# Fitting a nanobody to a bacterial anti-sigma factor antagonist

How do you cover a greasy patch that has charges of both signs beside it? That is the problem posed by this site on a bacterial anti-sigma factor antagonist. Its helices display leucine, isoleucine, methionine and phenylalanine alongside arginines, a glutamate and several serines. A binder has to bury the hydrocarbon while leaving the polar groups with either water or a partner.

The target sequence: MTVSPRRYANAVVLSVAGRLDQDTCDDFRLELMKHVEQTARDGGAIVLDLGGLEYVSSAGLRCFMLASRQAKSQHGRILVASLQPMVAEIFEISHFNLVFQVLPTVREALGATSSDALAAYEKA

The starting nanobody (VHH): QLQLVESGGGLVQAGGSMRLSCAASGSGPGSWSGWHRQAPGKQRELVAAIVDGFTIFDDSVKGRFTISRDNTKNTVYLQMNSLKVEDTAVYYCARIVLEPPYDYYWGQGTQVTVSS

Predicted structure:
């Protein structure tokens, strides 16, 4: 399981690859929360690019929930993009679409954060 | 096999409160517990869910309803305050095992009627 950050203006895209289960979720939680805290200091948003995420367990969903709470307390935003069909089904079943704004692509998610972030994404 | 039994429904005046309980019998994992409701002629809709201590609410009930789970009793509670006539529905509790094949377990439903 890997996490790859890319910055576009005040937005950070975190590209997650692999499986998020009991074996991987503690390391993922620590990495995710570092970026959430850093982005809140910068007044920006996080786009979770889940295009490489093949599976998420309930423990993994807890990691997303903790991040959402922290971002909200800091007046930040977390958006979700590019869900694979199995993970999208888990989000629908769990109703996590009521917790996160979910968009089909990273481009659309960045556009929802700011015009500066989208412009930076398009130049890269 | 996991079975869910709702209790606590009935008739209540608008502005009143009611607590629904959902007891699970049998063993089984599942971190997602929740309540749906279905009014006459409407589709079943989510009311509230609890996942590992985190709560999710439909916007229509935010601030009025709370949800909790007692793992030692294997029971989920829906506390409904400031009830409105629009809350009238059959309330179904559910548990979902969030691992393939994503087994769903539903209760039989309990009627909640809010009179003006």
């Amino acid at each position: 399981m890997t996490v790859s950050p890319r910055r576009y203006a005040n937005a950070v895209v975190l590209s997650v690859a692999g499986r998020l289960d009991q074996d991987t979720c503690d390391d993922f939680r620590l990495e995710l929360m570092k970026h959430v805290e850093q982005t809140a200091r910068d007044g920006g948003a996080i786009v979770l690019d889940l295009g490489g995420l093949e599976y998420v367990s309930s423990a993994g969903l807890r990691c997303f929930m903790l991040a959402s709470r922290q971002a909200k307390s800091q007046h930040g935003r977390i958006l979700v993009a590019s869900l694979q069909p199995m993970v999208a089904e888990i989000f629908e079943i769990s109703h996590f679409n009521l917790v996160f704004q979910v968009l089909p692509t990273v481009r659309e998610a960045l556009g929802a954060t700011s015009s500066d972030a989208l412009a930076a994404y398009e130049k890269a | 096999q996991l079975q869910l039994v709702e209790s606590g429904g009935g008739l209540v005046q608008a502005g009143g409160s009611m607590r629904l309980s959902c007891a699970a019998s049998g063993s089984g994992p599942g971190s997602w517990s929740g309540w749906h409701r279905q009014a006459p002629g409407k589709q079943r809709e989510l009311v509230a869910a609890i996942v590992d201590g985190f709560t999710i609410f439909d916007d229509s009930v935010k601030g009025r309803f709370t949800i909790s789970r007692d793992n030692t009793k294997n029971t989920v509670y829906l506390q409904m305050n400031s009830l409105k006539v629009e809350d009238t529905a059959v309330y179904y509790c559910a548990r979902i095992v969030l691992e393939p094949p994503y087994d769903y377990y539903w209760g039989q439903g309990t009627q909640v009627t809010v009179s003006s």

All structures here are computed, and changes in binding are judged by a prediction model's score for the interface, with no lab measurements. Residues are numbered sequentially along each chain, not by an antibody scheme.

At the start, all three of the nanobody's binding loops, or CDRs, meet the target. In CDR1, W32 hydrogen bonds to the backbone of target S94. In CDR2, F54 lies against target R62, M65, L66 and R69, while I56 covers target F96, L98 and V99. CDR3 gathers around target I93. Each step applies swaps, chosen by a script, to the current lead, meaning the best design so far. Swaps always refer to the binder.

## Step 1: Y102→R

With Y102→R in CDR3, the design ranks higher and becomes the current lead. The tyrosine rests on target E89, I90 and I93. Arginine gives up I90, keeps the other two and forms a salt bridge with E89. Binder E99 also gains contacts with target Y55, S57 and the backbone of S58. Pairing opposite charges is a plausible source of the gain, though those nearby contacts may contribute.

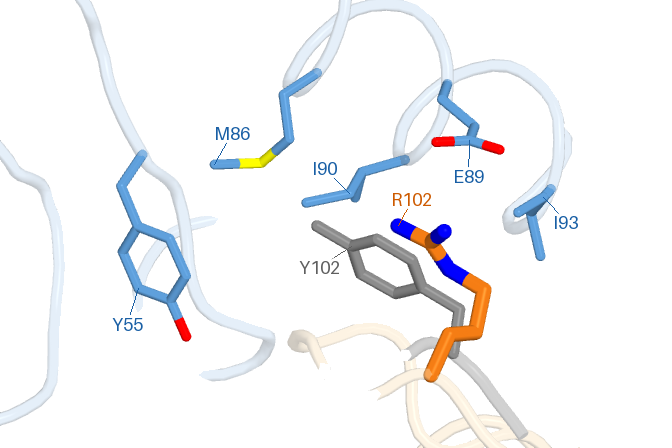
Y102→R, with the old side chain in gray, the new one in orange, and target residues including E89, I90 and I93 in blue. The close-ups each come from a single predicted structure, whose polar contacts are dashed; the text counts only contacts that most of the models share.

## Step 2: F54→Y + I56→A + E99→Q + R102→I

The combination F54→Y + I56→A + E99→Q + R102→I ranks far lower. The model cannot place this variant reliably, so its contacts are unknown. Alanine probably cannot fill the space I56 occupies against target L98 and V99, and isoleucine has no charge to offer target E89, but no single swap can be blamed.

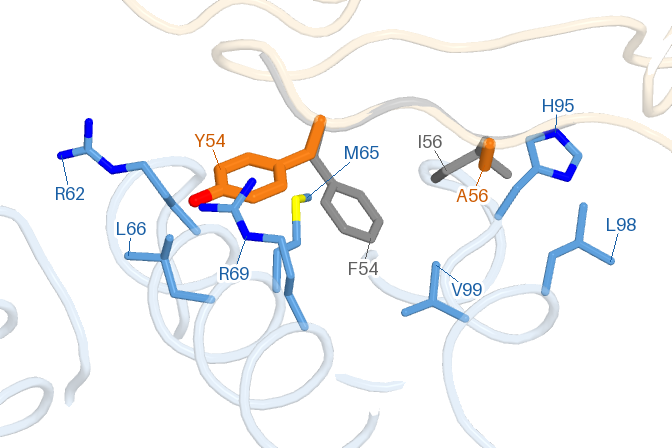
F54→Y and I56→A, laid onto the lead's pose near target M65, H95, L98 and V99.

## Step 3: F54→I + F57→S + R102→Y + Y104→L

Together, F54→I + F57→S + R102→Y + Y104→L are far inferior by the score. Again, no trustworthy pose emerges. The swaps remove the charge facing target E89, along with rings that touch target M65 and I93 and graze target L98. The losses may simply add up.

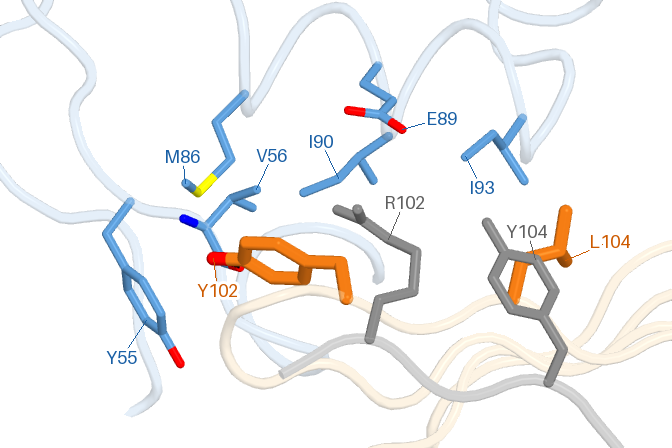
R102→Y and Y104→L beside target M86, E89, I90 and I93.

## Step 4: R102→P

On its own, R102→P ranks lower, so the lead keeps its arginine. Proline nestles against target M86, E89, I90 and I93, but cannot form the salt bridge. Binder S31 also loses a hydrogen bond to target S58. Here, broader packing apparently fails to repay the lost polar interactions.

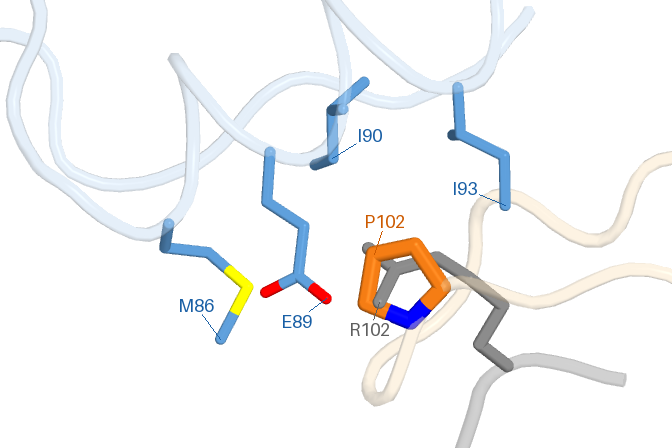
R102→P with target M86, E89, I90 and I93.

## Step 5: F54→I + L98→I

The pair F54→I + L98→I is inferior to the lead by the score. Binder position 54 keeps target M65 and adds R69, while position 98 shifts from target I93 and S94 to L61 and I90. Binder W32 loses its hydrogen bond to target S94. Isoleucine branches close to the backbone and may seat these loops differently, though either swap could be responsible.

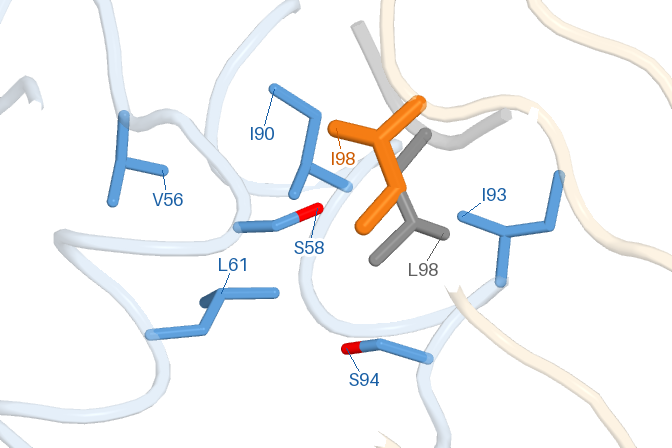
L98→I among target L61, I90, I93 and S94.

## Step 6: P101→G

P101→G in CDR3 ranks far lower. The proline has no lasting contact with the target, and glycine only grazes target Y55, so direct contacts explain little. Nearby, however, binder L98 leaves target I93 and S94. Proline restricts a backbone and glycine frees it, which suggests that P101 helps hold the loop in shape.

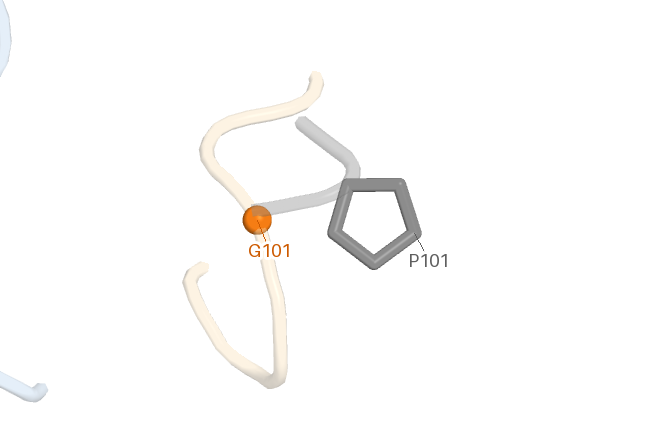
P101→G, with no target residue near enough to be drawn.

## Step 7: S33→M + V51→I + R102→P + Y104→L

The set S33→M + V51→I + R102→P + Y104→L is superior by the score, and all four swaps carry forward. I51 reaches target F96, where valine made no steady contact. P102 trades the salt bridge for a seat on target M86, E89 and I90, and L104 takes over the tyrosine's contact with target I93. M33 finds no steady partner, while the binder's framework residue H36 gains a hydrogen bond to target H95.

R102→P alone ranks lower in step 4, so its companions seem either to outweigh its cost or to provide a setting that suits it.

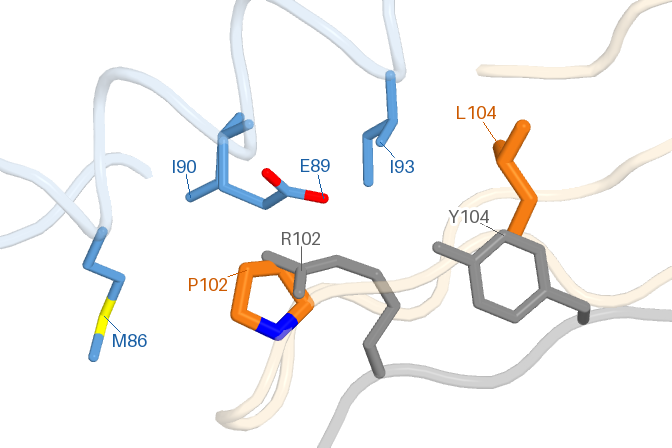
R102→P and Y104→L against target M86, E89, I90 and I93.

## Step 8: L104→G

After L104→G, the design ranks far below the new lead. Glycine has no side chain to lay on target I93, and that contact disappears. Lost hydrophobic burial is a likely cause, perhaps compounded by a looser CDR3 backbone.

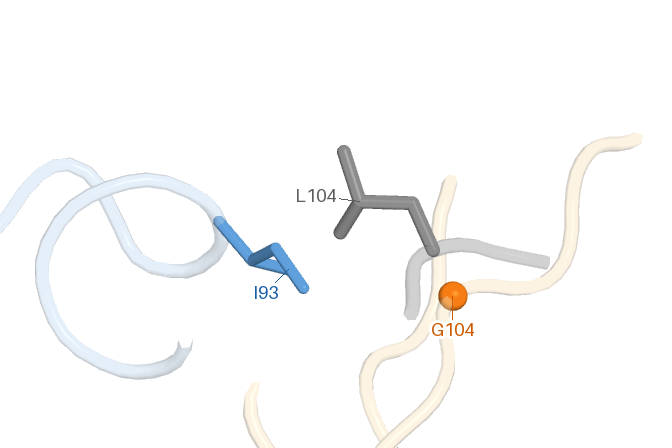
L104→G next to target I93.

## Step 9: I51→L + L98→I

Exchanging isomers with I51→L + L98→I gives a design that ranks lower. Binder position 51 moves from target F96 to R62. Position 98 keeps the same partners, target S57, S58, L61 and I90, yet binder W32 loses its hydrogen bond to target S94 and binder P100 leaves target M86. Branching seems to matter even when size is unchanged.

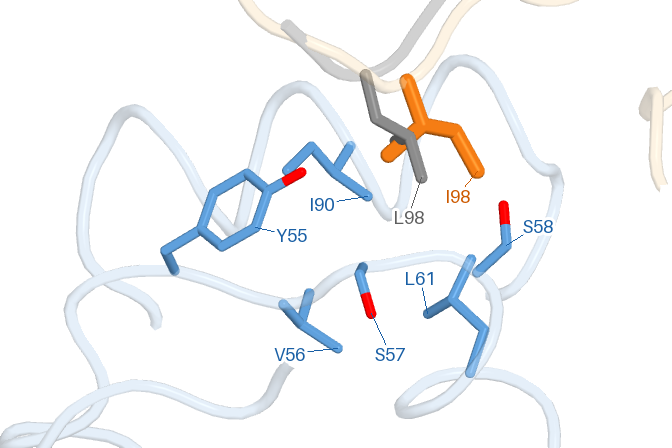
L98→I near target S57, S58, L61 and I90.

## Step 10: S31→G + I56→T + I96→V + P100→N

S31→G + I56→T + I96→V + P100→N comes out far inferior by the score, with no dependable pose. In the lead, I56 covers target F96, L98 and V99, I96 meets target I93 and S94, and P100 touches target M86. Making all three smaller or more polar probably erodes the hydrophobic interface in several places at once.

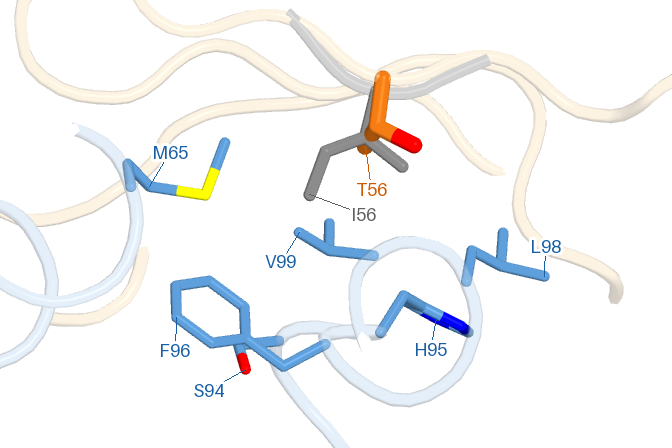
I56→T, overlaid on the lead's pose beside target F96, L98 and V99.

## Step 11: G53→E + D103→R

Adding G53→E + D103→R yields a design that ranks higher and takes over as the current lead. Where glycine had no steady contact, E53 in CDR2 forms a salt bridge with target R69. Its neighbor D52 pairs with target R62, so two acids now face two arginines. Binder I51 also picks up target L61.

Position 103 only brushes target I93 before and after. The new salt bridge is therefore the more obvious explanation, although the two swaps are not tested separately.

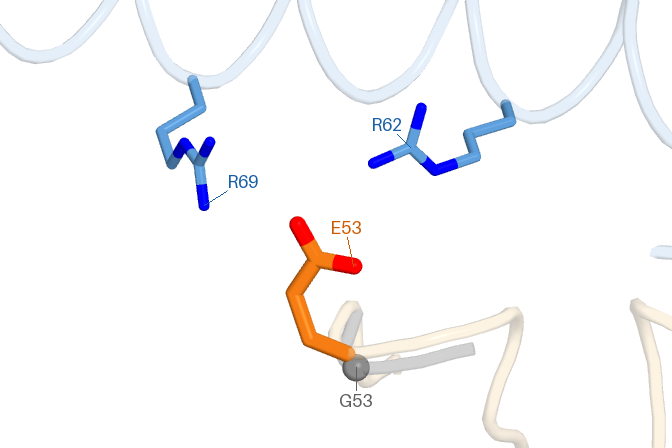
G53→E with target R62 and R69.

## Step 12: S31→N + L104→Q

The variant carrying S31→N + L104→Q ranks far lower. Position 31 skims target S58 either way. Q104 still touches target I93 and even hydrogen bonds to its backbone, but binder I51 and D52 lose packing against target L61 and R62, respectively. An amide pays a price for leaving water, so it may suit I93 less well than leucine does. A contribution from S31→N cannot be excluded.

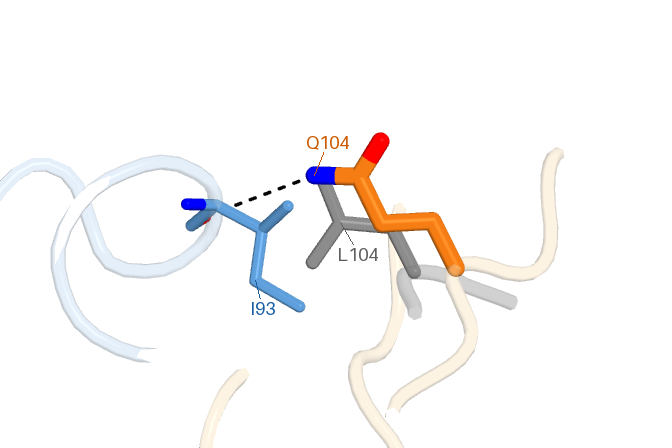
L104→Q beside target I93.

## Step 13: I51→V

The reversion I51→V is inferior by the score. Isoleucine touches both target L61 and R62, whereas valine, one carbon smaller, reaches only R62. This isolates one of the swaps from step 7 and suggests that the extra carbon fills useful space.

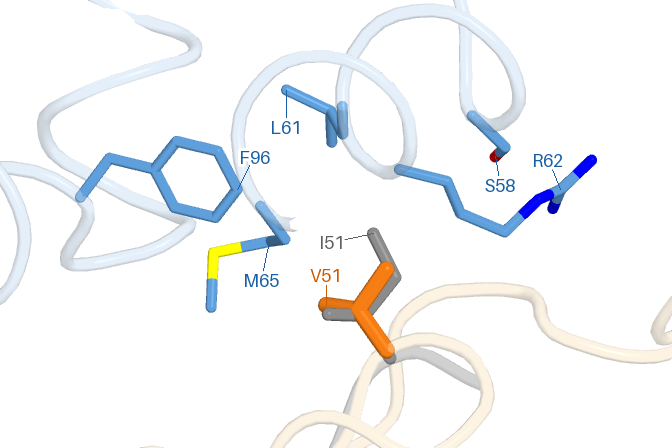
I51→V near target L61, R62, M65 and F96.

## Step 14: L98→F

With L98→F, the design ranks about level with the lead, which stays as it is. The binder's leucine contacts target S57, S58 and I90, and phenylalanine adds Y55, V56 and L61. There appears to be room for a ring, but touching more residues brings no clear gain in predicted binding.

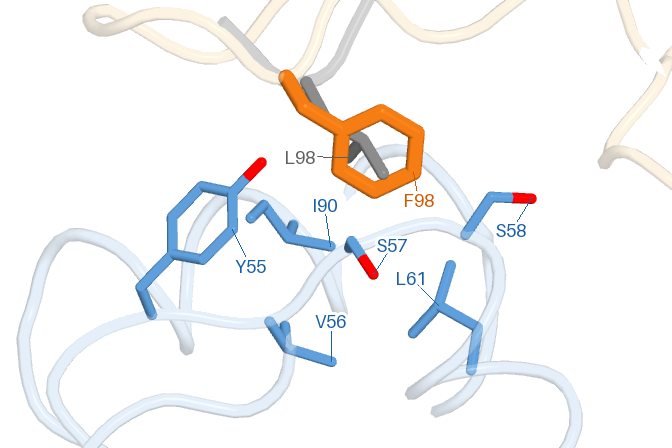
L98→F among target Y55, V56, S57, S58, L61 and I90.

## Step 15: W32→Y + D52→E + L98→I + R103→Y

Combining W32→Y + D52→E + L98→I + R103→Y sends the design far lower in rank. Y32 turns to target S58 and L61, abandoning the tryptophan's hold on S94. E52 still touches target R62 but without the salt bridge, and binder E53 loses its bridge to target R69. The hydrogen bond from binder H36 to target H95 goes too. These losses plausibly explain the drop, and they show that keeping a charge does not guarantee keeping its pairing.

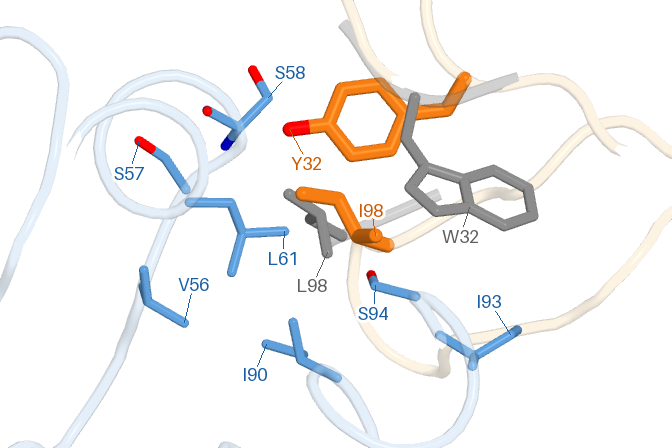
L98→I and W32→Y with target S58, L61, I90 and S94.

## Step 16: W32→Q + P100→G

By the score, W32→Q + P100→G is inferior. Glutamine preserves the backbone hydrogen bond to target S94 and adds another to the same residue. G100, however, gives up the proline's contact with target M86, and binder I51 slips off target L61. The added bond may be too little to offset a missing ring and a more flexible loop.

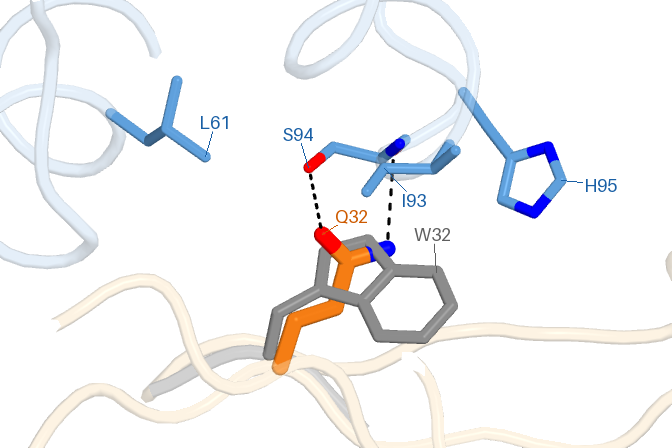
W32→Q near target L61, I93, S94 and H95.

## Step 17: S31→A + I51→L + P100→G + R103→N

The design with S31→A + I51→L + P100→G + R103→N ranks lower. Positions 31 and 103 have little contact to lose. L51 moves from target L61 and R62 to F96, G100 lets go of target M86, and the hydrogen bonds from binder W32 and H36 disappear. That points toward positions 51 and 100, without separating them.

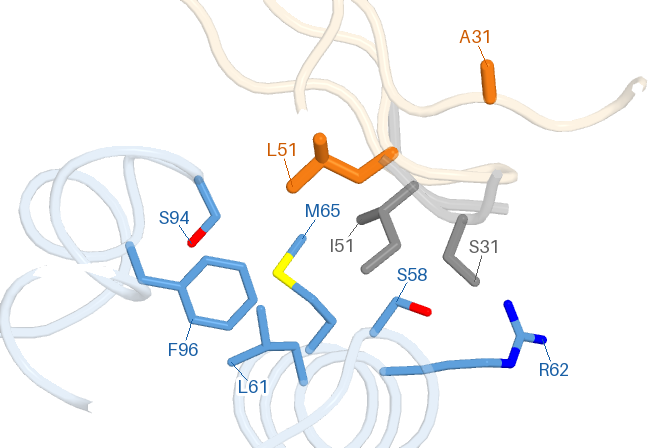
I51→L and S31→A beside target S58, L61, R62 and F96.

## Step 18: W32→Y + F54→N + I56→T + R103→Q

W32→Y + F54→N + I56→T + R103→Q ranks far lower, and the model finds no convincing placement for it. In the lead, F54 lies across target M65, L66 and R69, and I56 covers target F96, L98 and V99. Smaller polar side chains are probably poor partners for these surfaces, though replacing W32 may also hurt.

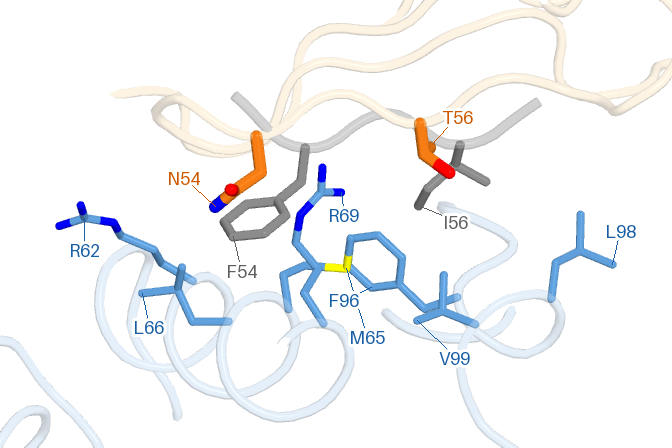
I56→T and F54→N, laid onto the lead's pose near target M65, L66, R69, F96, L98 and V99.

## The best design

The lead from step 11 is the best overall. It ranks far higher than the start, and its interface is predicted with confidence. Its net changes are S33→M + V51→I + G53→E + Y102→P + D103→R + Y104→L.

The final sequence: QLQLVESGGGLVQAGGSMRLSCAASGSGPGSWMGWHRQAPGKQRELVAAIIDEFTIFDDSVKGRFTISRDNTKNTVYLQMNSLKVEDTAVYYCARIVLEPPPRLYWGQGTQVTVSS

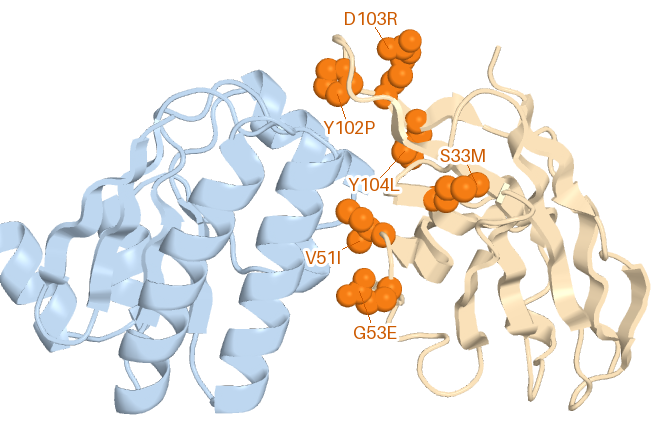
The whole final complex, with the target in pale blue, the binder in pale orange and the side chains that differ from the start as orange spheres.

## What this target wants from a binder

The predictions favor hydrophobic side chains across the target's helices. In CDR2, that means I51 against target L61 and R62, F54 across target M65 and L66, and I56 on target F96, L98 and V99. In CDR3, I96 and L104 cover target I93, and position 98 accepts leucine or phenylalanine near target I90.

Around that core, they favor matched polar partners: acidic D52 and E53 opposite target R62 and R69, and hydrogen bonds from W32 and H36 to target S94 and H95. Position 102 depends on context. Arginine, paired with target E89, wins the single-swap comparisons, yet the best design carries proline there, completing a run with P100 and P101 that probably stiffens the loop.

The clearest things to avoid, each tested alone, are glycine at binder positions 101 or 104 and valine at 51. Smaller or polar residues at 54 and 56, isoleucine at 98, glutamine at 104 and replacements for W32 or P100 also look unfavorable, though that evidence comes only from combined swaps.